Researcher: A binder for this site has to cover exposed hydrophobic side chains while also satisfying nearby arginines and a lysine. The target is PTS sugar transporter subunit IIA from the PVC group, and the binder is a 65-residue minibinder.

Target sequence: MNNPYRKILQPRNIILDLRATDKPGVIAELVDHLVSTGDILPGKRDEVLEAVLNREKRMSTGLQHGVAVPHGKTDAVSDLTAALGRSRQGVDFACMDGRPARIFVLILSPQTMAGPHVEFLAEISRLLTRAEVREGLLAAESAEEILRLFDQAAVR

Starting binder: LEKEIKKLADEYAKALKAGDKAAMQKVAKKTVKVGYETGSYNMIVKIFGERGVDADDVAQMYLKN

Folding the sequences together gives this model.
């Protein structure tokens, strides 16, 4: 398998239609989704949410081209954990280009997995610089279609 | 390899202190390329960390332009 992100990002971790309309709401919706899938223990929910929100205060993770990568390092998770969300209306994430973010990748890792955390963040960032990847994500009709899009893009 | 990563980390730290976002982006692109080609992400985290730079910020800087 050429696609190590498949171990981290699976159909259960993808939200095709985020409902939240602001930055704290998007982060909470992504975290709560991972609680609902069992990827985050319910008793750890607030600790995870706080870690991501505190990281966001230090430097916004709203990038360019409608992409944001909220993330946190916390021992409230035992392994590298991620969710991908899409918002049709877009959310103000203080992005550098002034545009709303529509594609979100939440990334969580325990403190001991700093290398794999950076690797995943760098790979997702690299793929999302490509307009065809972003456009394909926005047009996708299923979680599986999104994962196939990443598989095809990662080969390049 | 270690020398190259140290040079990149020094360049990034200098650019960060100067507020030179274009230079930060350039170094971030090179750093992500090194990580992708060599798999040396733990070394990148360590060496950038020694200079007070969070490697997460570097990886995300790649997308900022």
């Amino acid at each position: 398998m050429n696609n190590p992100y498949r171990k981290i990002l699976q159909p259960r971790n993808i939200i095709l239609d985020l409902r939240a309309t602001d930055k704290p709401g998007v982060i909470a919706e992504l975290v709560d989704h991972l609680v609902s899938t069992g990827d985050i223990l319910p008793g750890k929910r607030d600790e995870v949410l706080e870690a991501v929100l505190n990281r966001e205060k230090r430097m916004s993770t709203g990038l360019q081209h409608g992409v944001a990568v909220p993330h946190g390092k916390t021992d409230a998770v035992s392994d590298l954990t991620a969710a991908l969300g899409r918002s049709r209306q877009g959310v103000d994430f203080a992005c550098m280009d002034g545009r709303p973010a529509r594609i979100f990748v939440l990334i969580l890792s325990p403190q001991t997995m700093a290398g794999p955390h950076v690797e995943f963040l760098a790979e997702i960032s690299r793929l999302l610089t490509r307009a065809e990847v972003r456009e394909g994500l926005l047009a996708a009709e299923s979680a599986e279609e999104i994962l196939r899009l990443f598989d095809q893009a990662a080969v390049r | 390899l270690e020398k190259e990563i140290k040079k990149l980390a020094d360049e990034y730290a200098k650019a960060l202190k100067a507020g030179d976002k274009a230079a930060m982006q350039k170094v971030a692109k090179k750093t992500v390329k090194v990580g992708y080609e060599t798999g040396s992400y733990n070394m990148i985290v360590k060496i950038f960390g020694e200079r007070g730079v969070d490697a997460d910020d570097v990886a995300q800087m790649y997308l900022k332009n």

Modeller: The structures and outcomes here are computed, not measured, so real binding may differ. The binder's fourth helix supplies most of the starting interface, with acidic residues facing target Arg55, Arg58 and Lys73, and nonpolar ones along the target helix bearing Leu121 and Ala122.

Researcher: Take A59I/Y62A/L63E. Binder Ala59 rests on target Leu121 and Ala122, Tyr62 on Ser125, Arg126 and Thr129, and Leu63 on a patch including the target's own Leu63 and Leu128. Would this mutant hurt the binder's grip?

Modeller: Yes, it is predicted to weaken binding. No reliable bound arrangement emerges. Putting a charge against leucines while removing an aromatic ring may be costly, but the mutations cannot be separated.

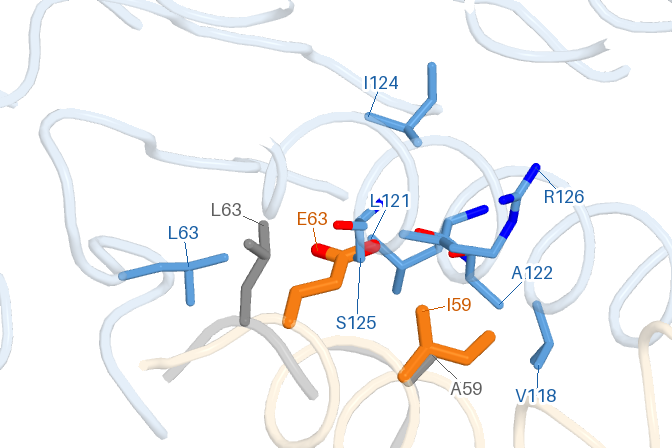
L63E and A59I, overlaid on the earlier pose near target Leu63, Leu121 and Ala122, with old side chains gray, new ones orange and target residues blue. These views use one predicted model apiece and draw its polar contacts as dashes; the description keeps to bonds found in a majority of the models.

Researcher: In Y62K/K64S, that tyrosine changes along with binder Lys64, which touches target Leu63 and Met96 and hydrogen-bonds to Ser60 and Gln64. Tell me whether it gains or loses affinity.

Modeller: Neither; predicted affinity is about the same, and the baseline stays. Lys62 only grazes target Arg126 and Thr129, while Ser64 keeps Met96 and the backbone bond to Gln64. Neither original side chain seems essential here.

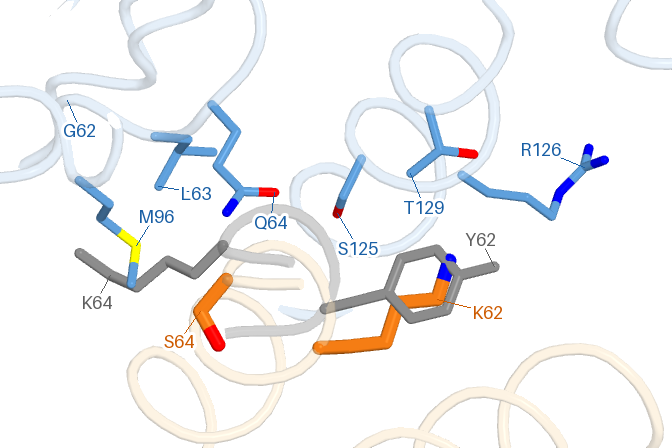
K64S and Y62K with target Gln64, Met96, Arg126 and Thr129.

Researcher: Y41K/K64L replaces the same lysine and binder Tyr41, which lies against target Gly115, Val118 and Glu119. Could it weaken the interaction?

Modeller: Yes, the prediction is a weaker interaction. The binder's placement is uncertain, so lost aromatic packing is only a possible cause.

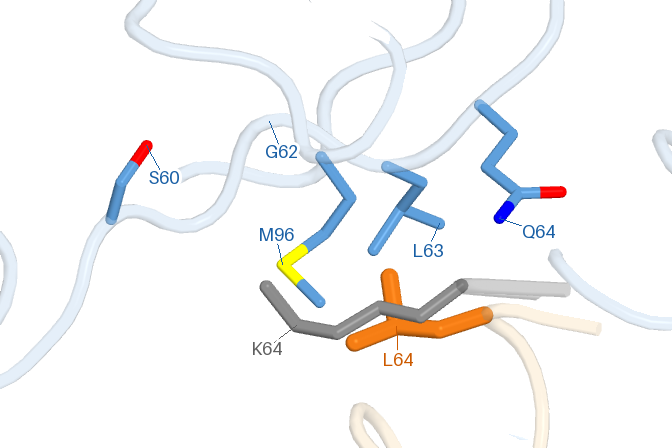
K64L beside target Ser60, Leu63 and Met96.

Researcher: A55Y/L63T alters binder Ala55, which touches target Val118, and binder Leu63 on its leucine patch. How would you characterise the impact on the bound state?

Modeller: The modelled bound state is destabilised, with no trustworthy geometry. Tyrosine may be too bulky for alanine's place, though its effect is not isolated.

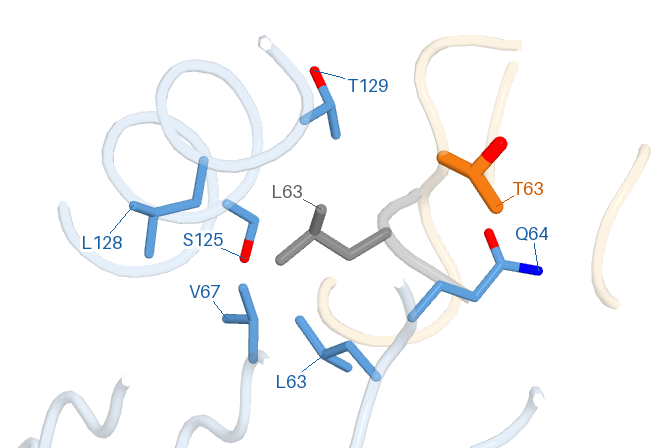
L63T near target Leu63, Ser125, Leu128 and Thr129.

Researcher: A55S/L63T/K64H changes those two positions plus Lys64, which reaches the target's Ser60 loop. Does it reduce affinity?

Modeller: No, it greatly raises predicted affinity and becomes the baseline. Ser55 hydrogen-bonds to target Lys73, Thr63 settles against Val69 and Leu121, and His64 lies on Met59 and Met96 while bonding to the Ser60 backbone. Binder Tyr36 and Tyr41 also gain contact with target Ala122. L63T appeared in the previous mutant too, so the difference lies with its companions, plausibly a small hydroxyl suiting the lysine and a ring suiting the methionines.

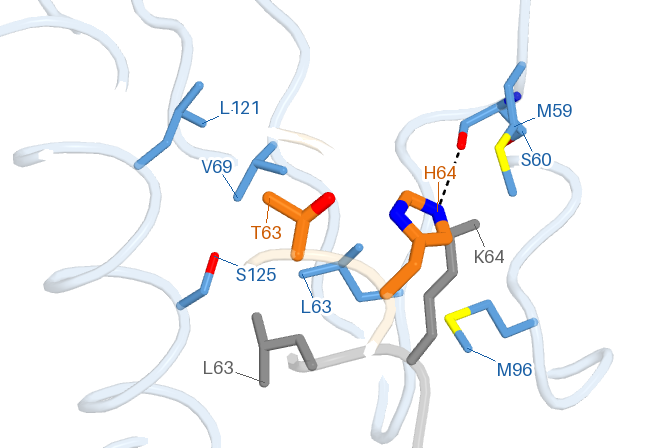
K64H and L63T among target Met59, Ser60, Val69, Met96 and Leu121.

Researcher: On this baseline, D56N/T63F replaces that threonine and binder Asp56, which forms salt bridges with target Arg58 and Lys73. Predict the outcome for complex formation.

Modeller: It is predicted to be strongly disfavoured. The binder shifts, with Asn56 against target His71 and His117, and Phe63 reaching Leu128 and Thr129. The new packing apparently cannot repay the loss of Asp56's charge pairs.

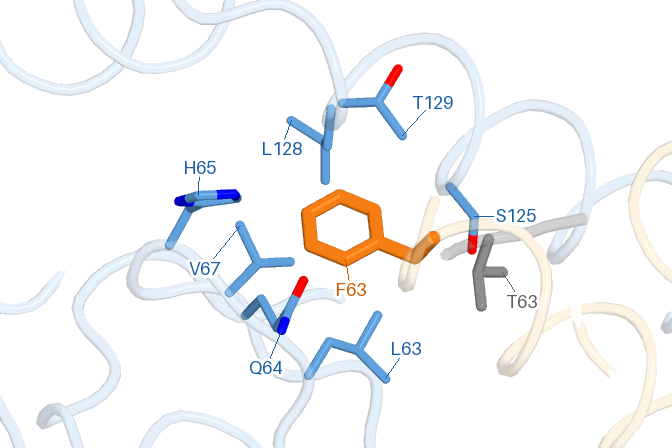
T63F near target Leu63, Val67 and Leu128, with the old binder superimposed on the new pose.

Researcher: D56Y/A59W changes the same aspartate and binder Ala59, now just brushing target Val118 and Leu121. Would it hurt the grip?

Modeller: Yes, binding is expected to be much weaker. No dependable docking results; I suspect both the lost charge and crowding by two large rings.

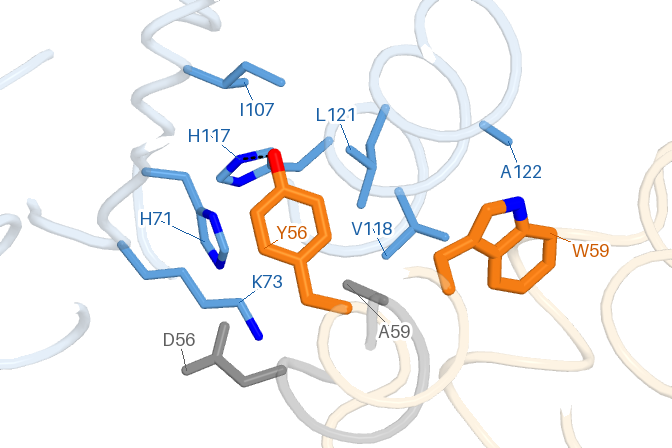
D56Y and A59W with target His71, Lys73, Val118 and Leu121.

Researcher: For N42I/Y62W, binder Asn42 touches target Gly115, and Tyr62 now sits on Val118 and Ala122. Is affinity gained or lost?

Modeller: Much of the predicted affinity is lost. Both replacements keep those partners, although binder Thr63 leaves target Val69. The contacts do not explain so large a drop.

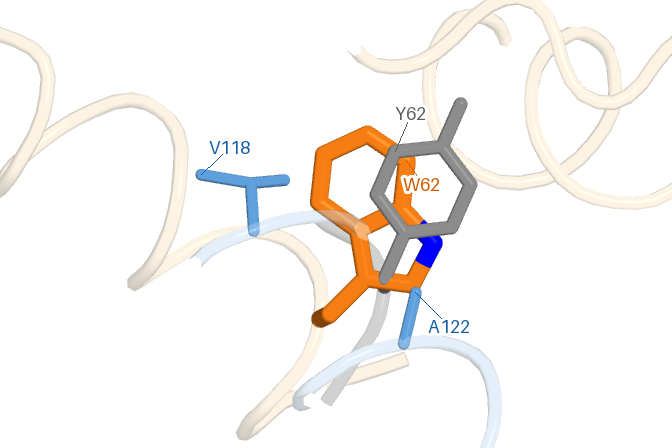
Y62W beside target Val118 and Ala122.

Researcher: S55V/H64R replaces the serine bonded to target Lys73 and the histidine on target Met59 and Met96. Could it weaken the interaction?

Modeller: Yes, severely, according to the prediction, and the binder finds no convincing position. Valine's side chain cannot hydrogen-bond, and arginine may suit the methionines poorly; either could matter.

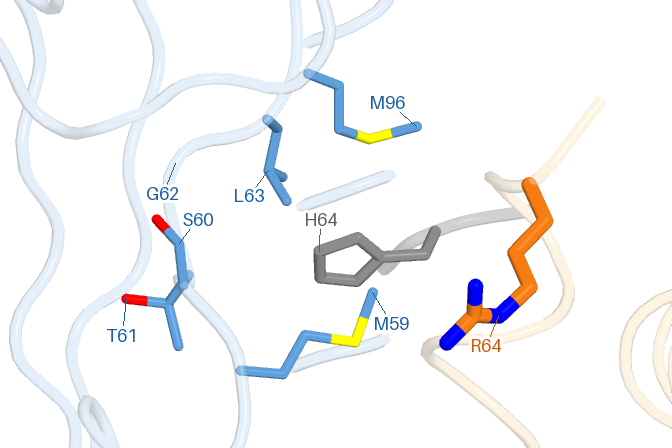
H64R, overlaid on the earlier pose, with target Met59, Ser60 and Met96.

Researcher: Y41F/H64M changes that histidine and binder Tyr41, now touching target Glu119 and Ala122 and hydrogen-bonding to Glu123. What is the impact on the bound state?

Modeller: It is predicted to be destabilised. Phe41 keeps target Glu119 and Ala122 but loses Glu123, Met64 merely skims Met96, and Thr63 loses Val69. The missing hydrogen bonds to target Glu123 and Ser60 may contribute.

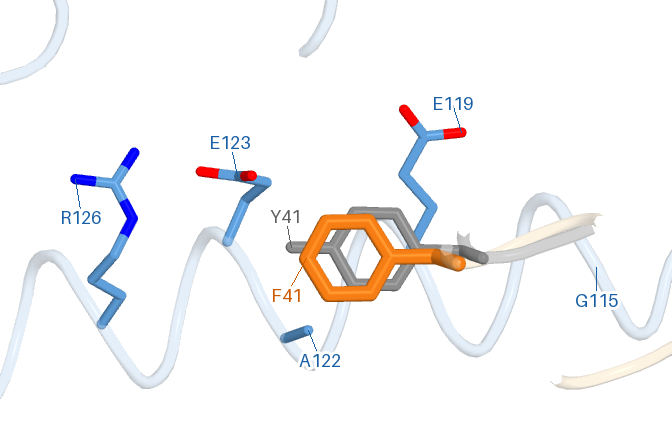
Y41F near target Glu119, Ala122 and Glu123.

Researcher: In Y36M/N42D/S55Q, binder Tyr36 starts against target Arg126 and bonded to the Ala122 backbone, with Asn42 at Gly115 and Ser55 at Lys73. Does this reduce affinity?

Modeller: Yes, computed affinity falls sharply. With three interface residues changed and no credible structure for the complex, the cause stays open.

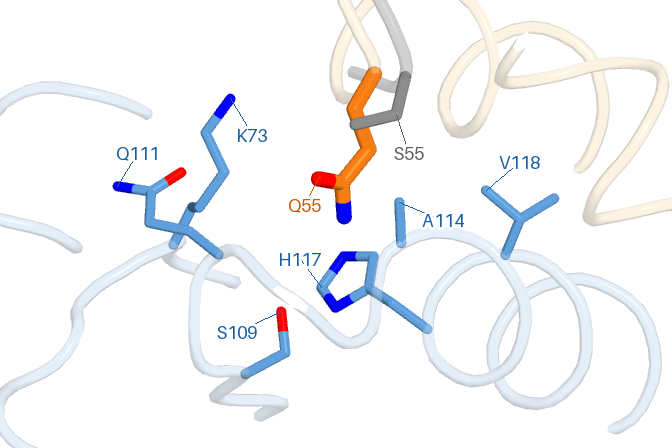
S55Q among target Lys73, Ala114 and His117.

Researcher: L16K/A28I changes binder Leu16 and Ala28, in the first and second helices, neither in steady contact with the target. Predict the effect on complex formation.

Modeller: It is predicted to be favoured, and both mutations join the baseline. Neither new residue steadily touches the target, though binder His64 gains contact with target Leu63. An effect through the binder's own fold is possible, but the contacts do not establish it.

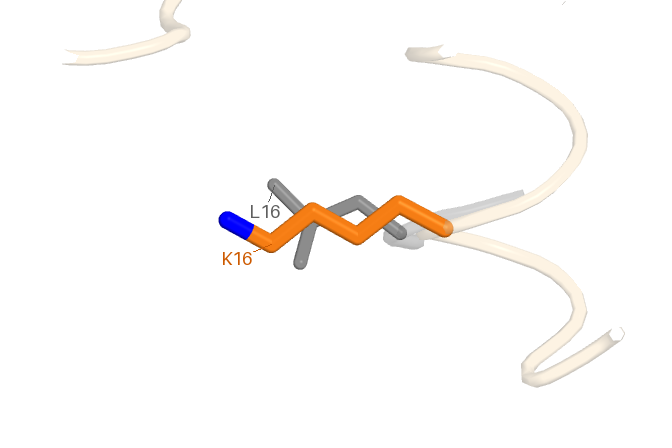
L16K, with no target residue near enough to draw.

Researcher: Y36H/V58A replaces the tyrosine at target Ala122 and Arg126, and binder Val58, in glancing contact with target Val118. Would it hurt the grip?

Modeller: Yes, modelled binding is far weaker, with no well-defined placement. Histidine may not match tyrosine's reach, or alanine may loosen the packing around the fourth helix.

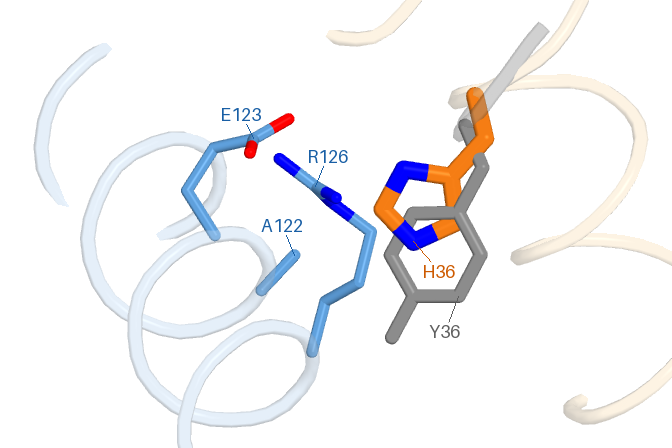
Y36H beside target Ala122, Glu123 and Arg126.

Researcher: For D57E/Y62V, binder Asp57 pairs with target Arg58, and Tyr62 rests on Ala122. Tell me whether affinity rises or falls.

Modeller: Predicted affinity rises, making this the baseline. Glu57 has no steady partner, Val62 keeps target Ala122, and Thr63 gains Ser125. Binder Tyr36 and Tyr41 lose their hydrogen bonds to target Ala122 and Glu123, so the contacts do not readily explain the gain. Perhaps the compact valine lets the helix seat better.

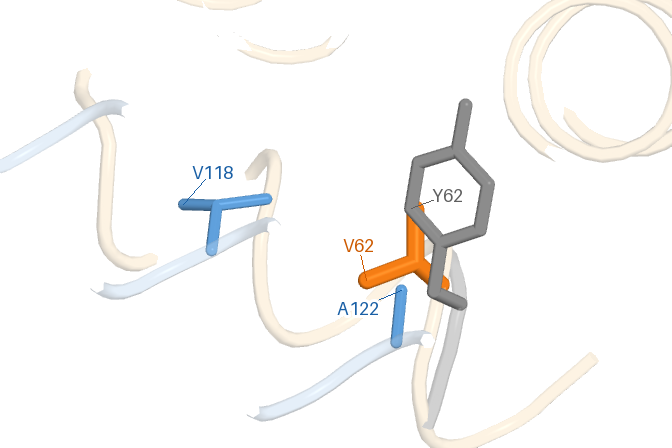
Y62V with target Val118 and Ala122.

Researcher: D56Y/T63V changes binder Asp56, still paired with target Arg58 and Lys73, and Thr63, against Val69, Leu121 and Ser125. How does the bound state respond?

Modeller: It is greatly destabilised in the prediction. Tyr56 lies along target Arg55, Arg58 and His71 and bonds to the Lys73 backbone, while Val63 retains Val69 and Leu121. Lost salt bridges are the likeliest reason: every mutant removing Asp56 fares much worse, though each carries another mutation.

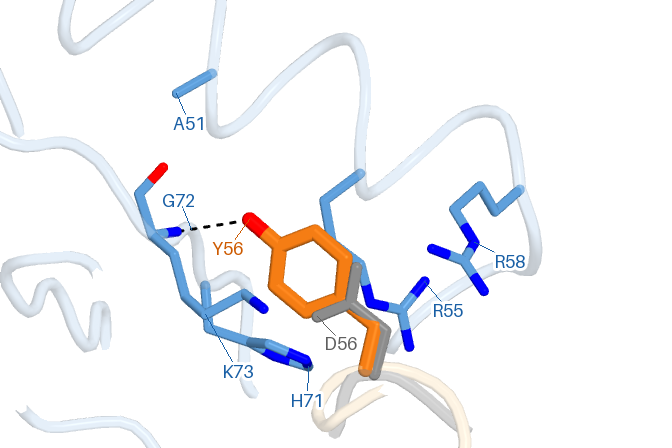
D56Y among target Arg55, Arg58, His71 and Lys73.

Researcher: Y36M/S55D replaces binder Tyr36, now hydrogen-bonded to target Arg126, and Ser55, bonded to Lys73. Does it reduce affinity?

Modeller: Yes, it reduces expected affinity. Met36 touches target Arg126 without the hydrogen bond, while Asp55 forms a salt bridge with Lys73 and touches Ala114. Losing the tyrosine may outweigh that bridge, or another acid between binder Asp54 and Asp56 may bring repulsion.

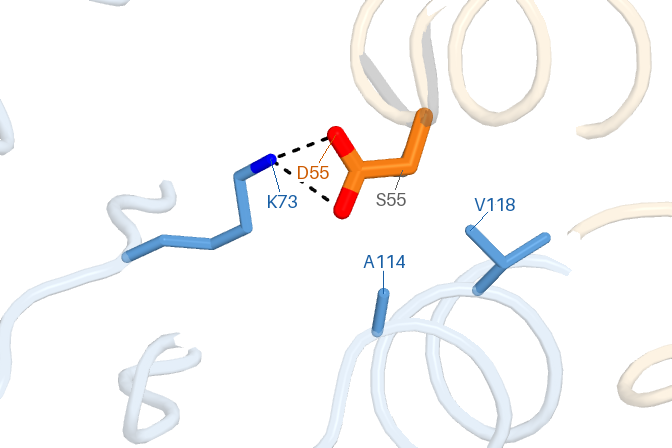
S55D near target Lys73, Ala114 and Val118.

Researcher: Which design is best overall?

Modeller: The one carrying L16K/A28I/A55S/D57E/Y62V/L63T/K64H. It is predicted to bind far better than the start, with a confidently modelled interface.

Final binder: LEKEIKKLADEYAKAKKAGDKAAMQKVIKKTVKVGYETGSYNMIVKIFGERGVDSDEVAQMVTHN

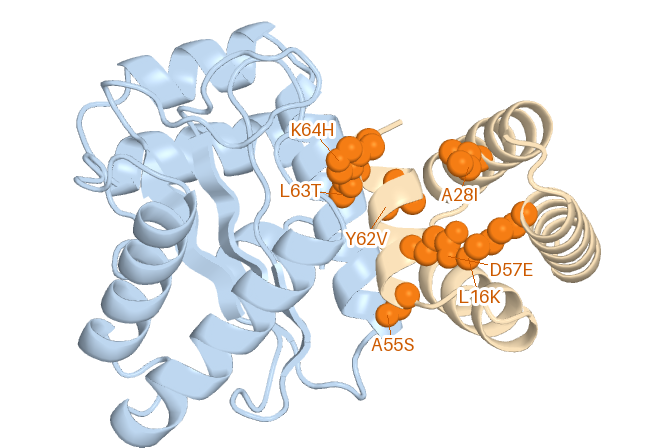
The whole final complex, with the target pale blue, the binder pale orange and side chains that differ from the start as orange spheres.

Researcher: What does this target want from a binder?

Modeller: The predictions favour acids at binder positions 54 and 56 for target Arg58, with Asp56 also reaching Lys73, and a small hydrogen-bonding serine between them. Further along the helix, they favour compact side chains: valine at 62 on target Ala122, and threonine at 63 on Val69, Leu121 and Ser125. Histidine at 64 combines packing against target Leu63 and Met96 with a bond to the Ser60 backbone.

On the neighbouring helices, they favour keeping binder Tyr36 at target Arg126, Tyr41 at Glu119 and Ala122, and Asn42 at Gly115. Binder Val45 covers target Ala114 and Val118, but is never varied.

They disfavour removing the charge at binder position 56, replacing Tyr36 or Tyr41, and introducing bulkier residues at 55, 59, 62 or 63. Because the mutations always come in groups, these preferences are inferences from combinations.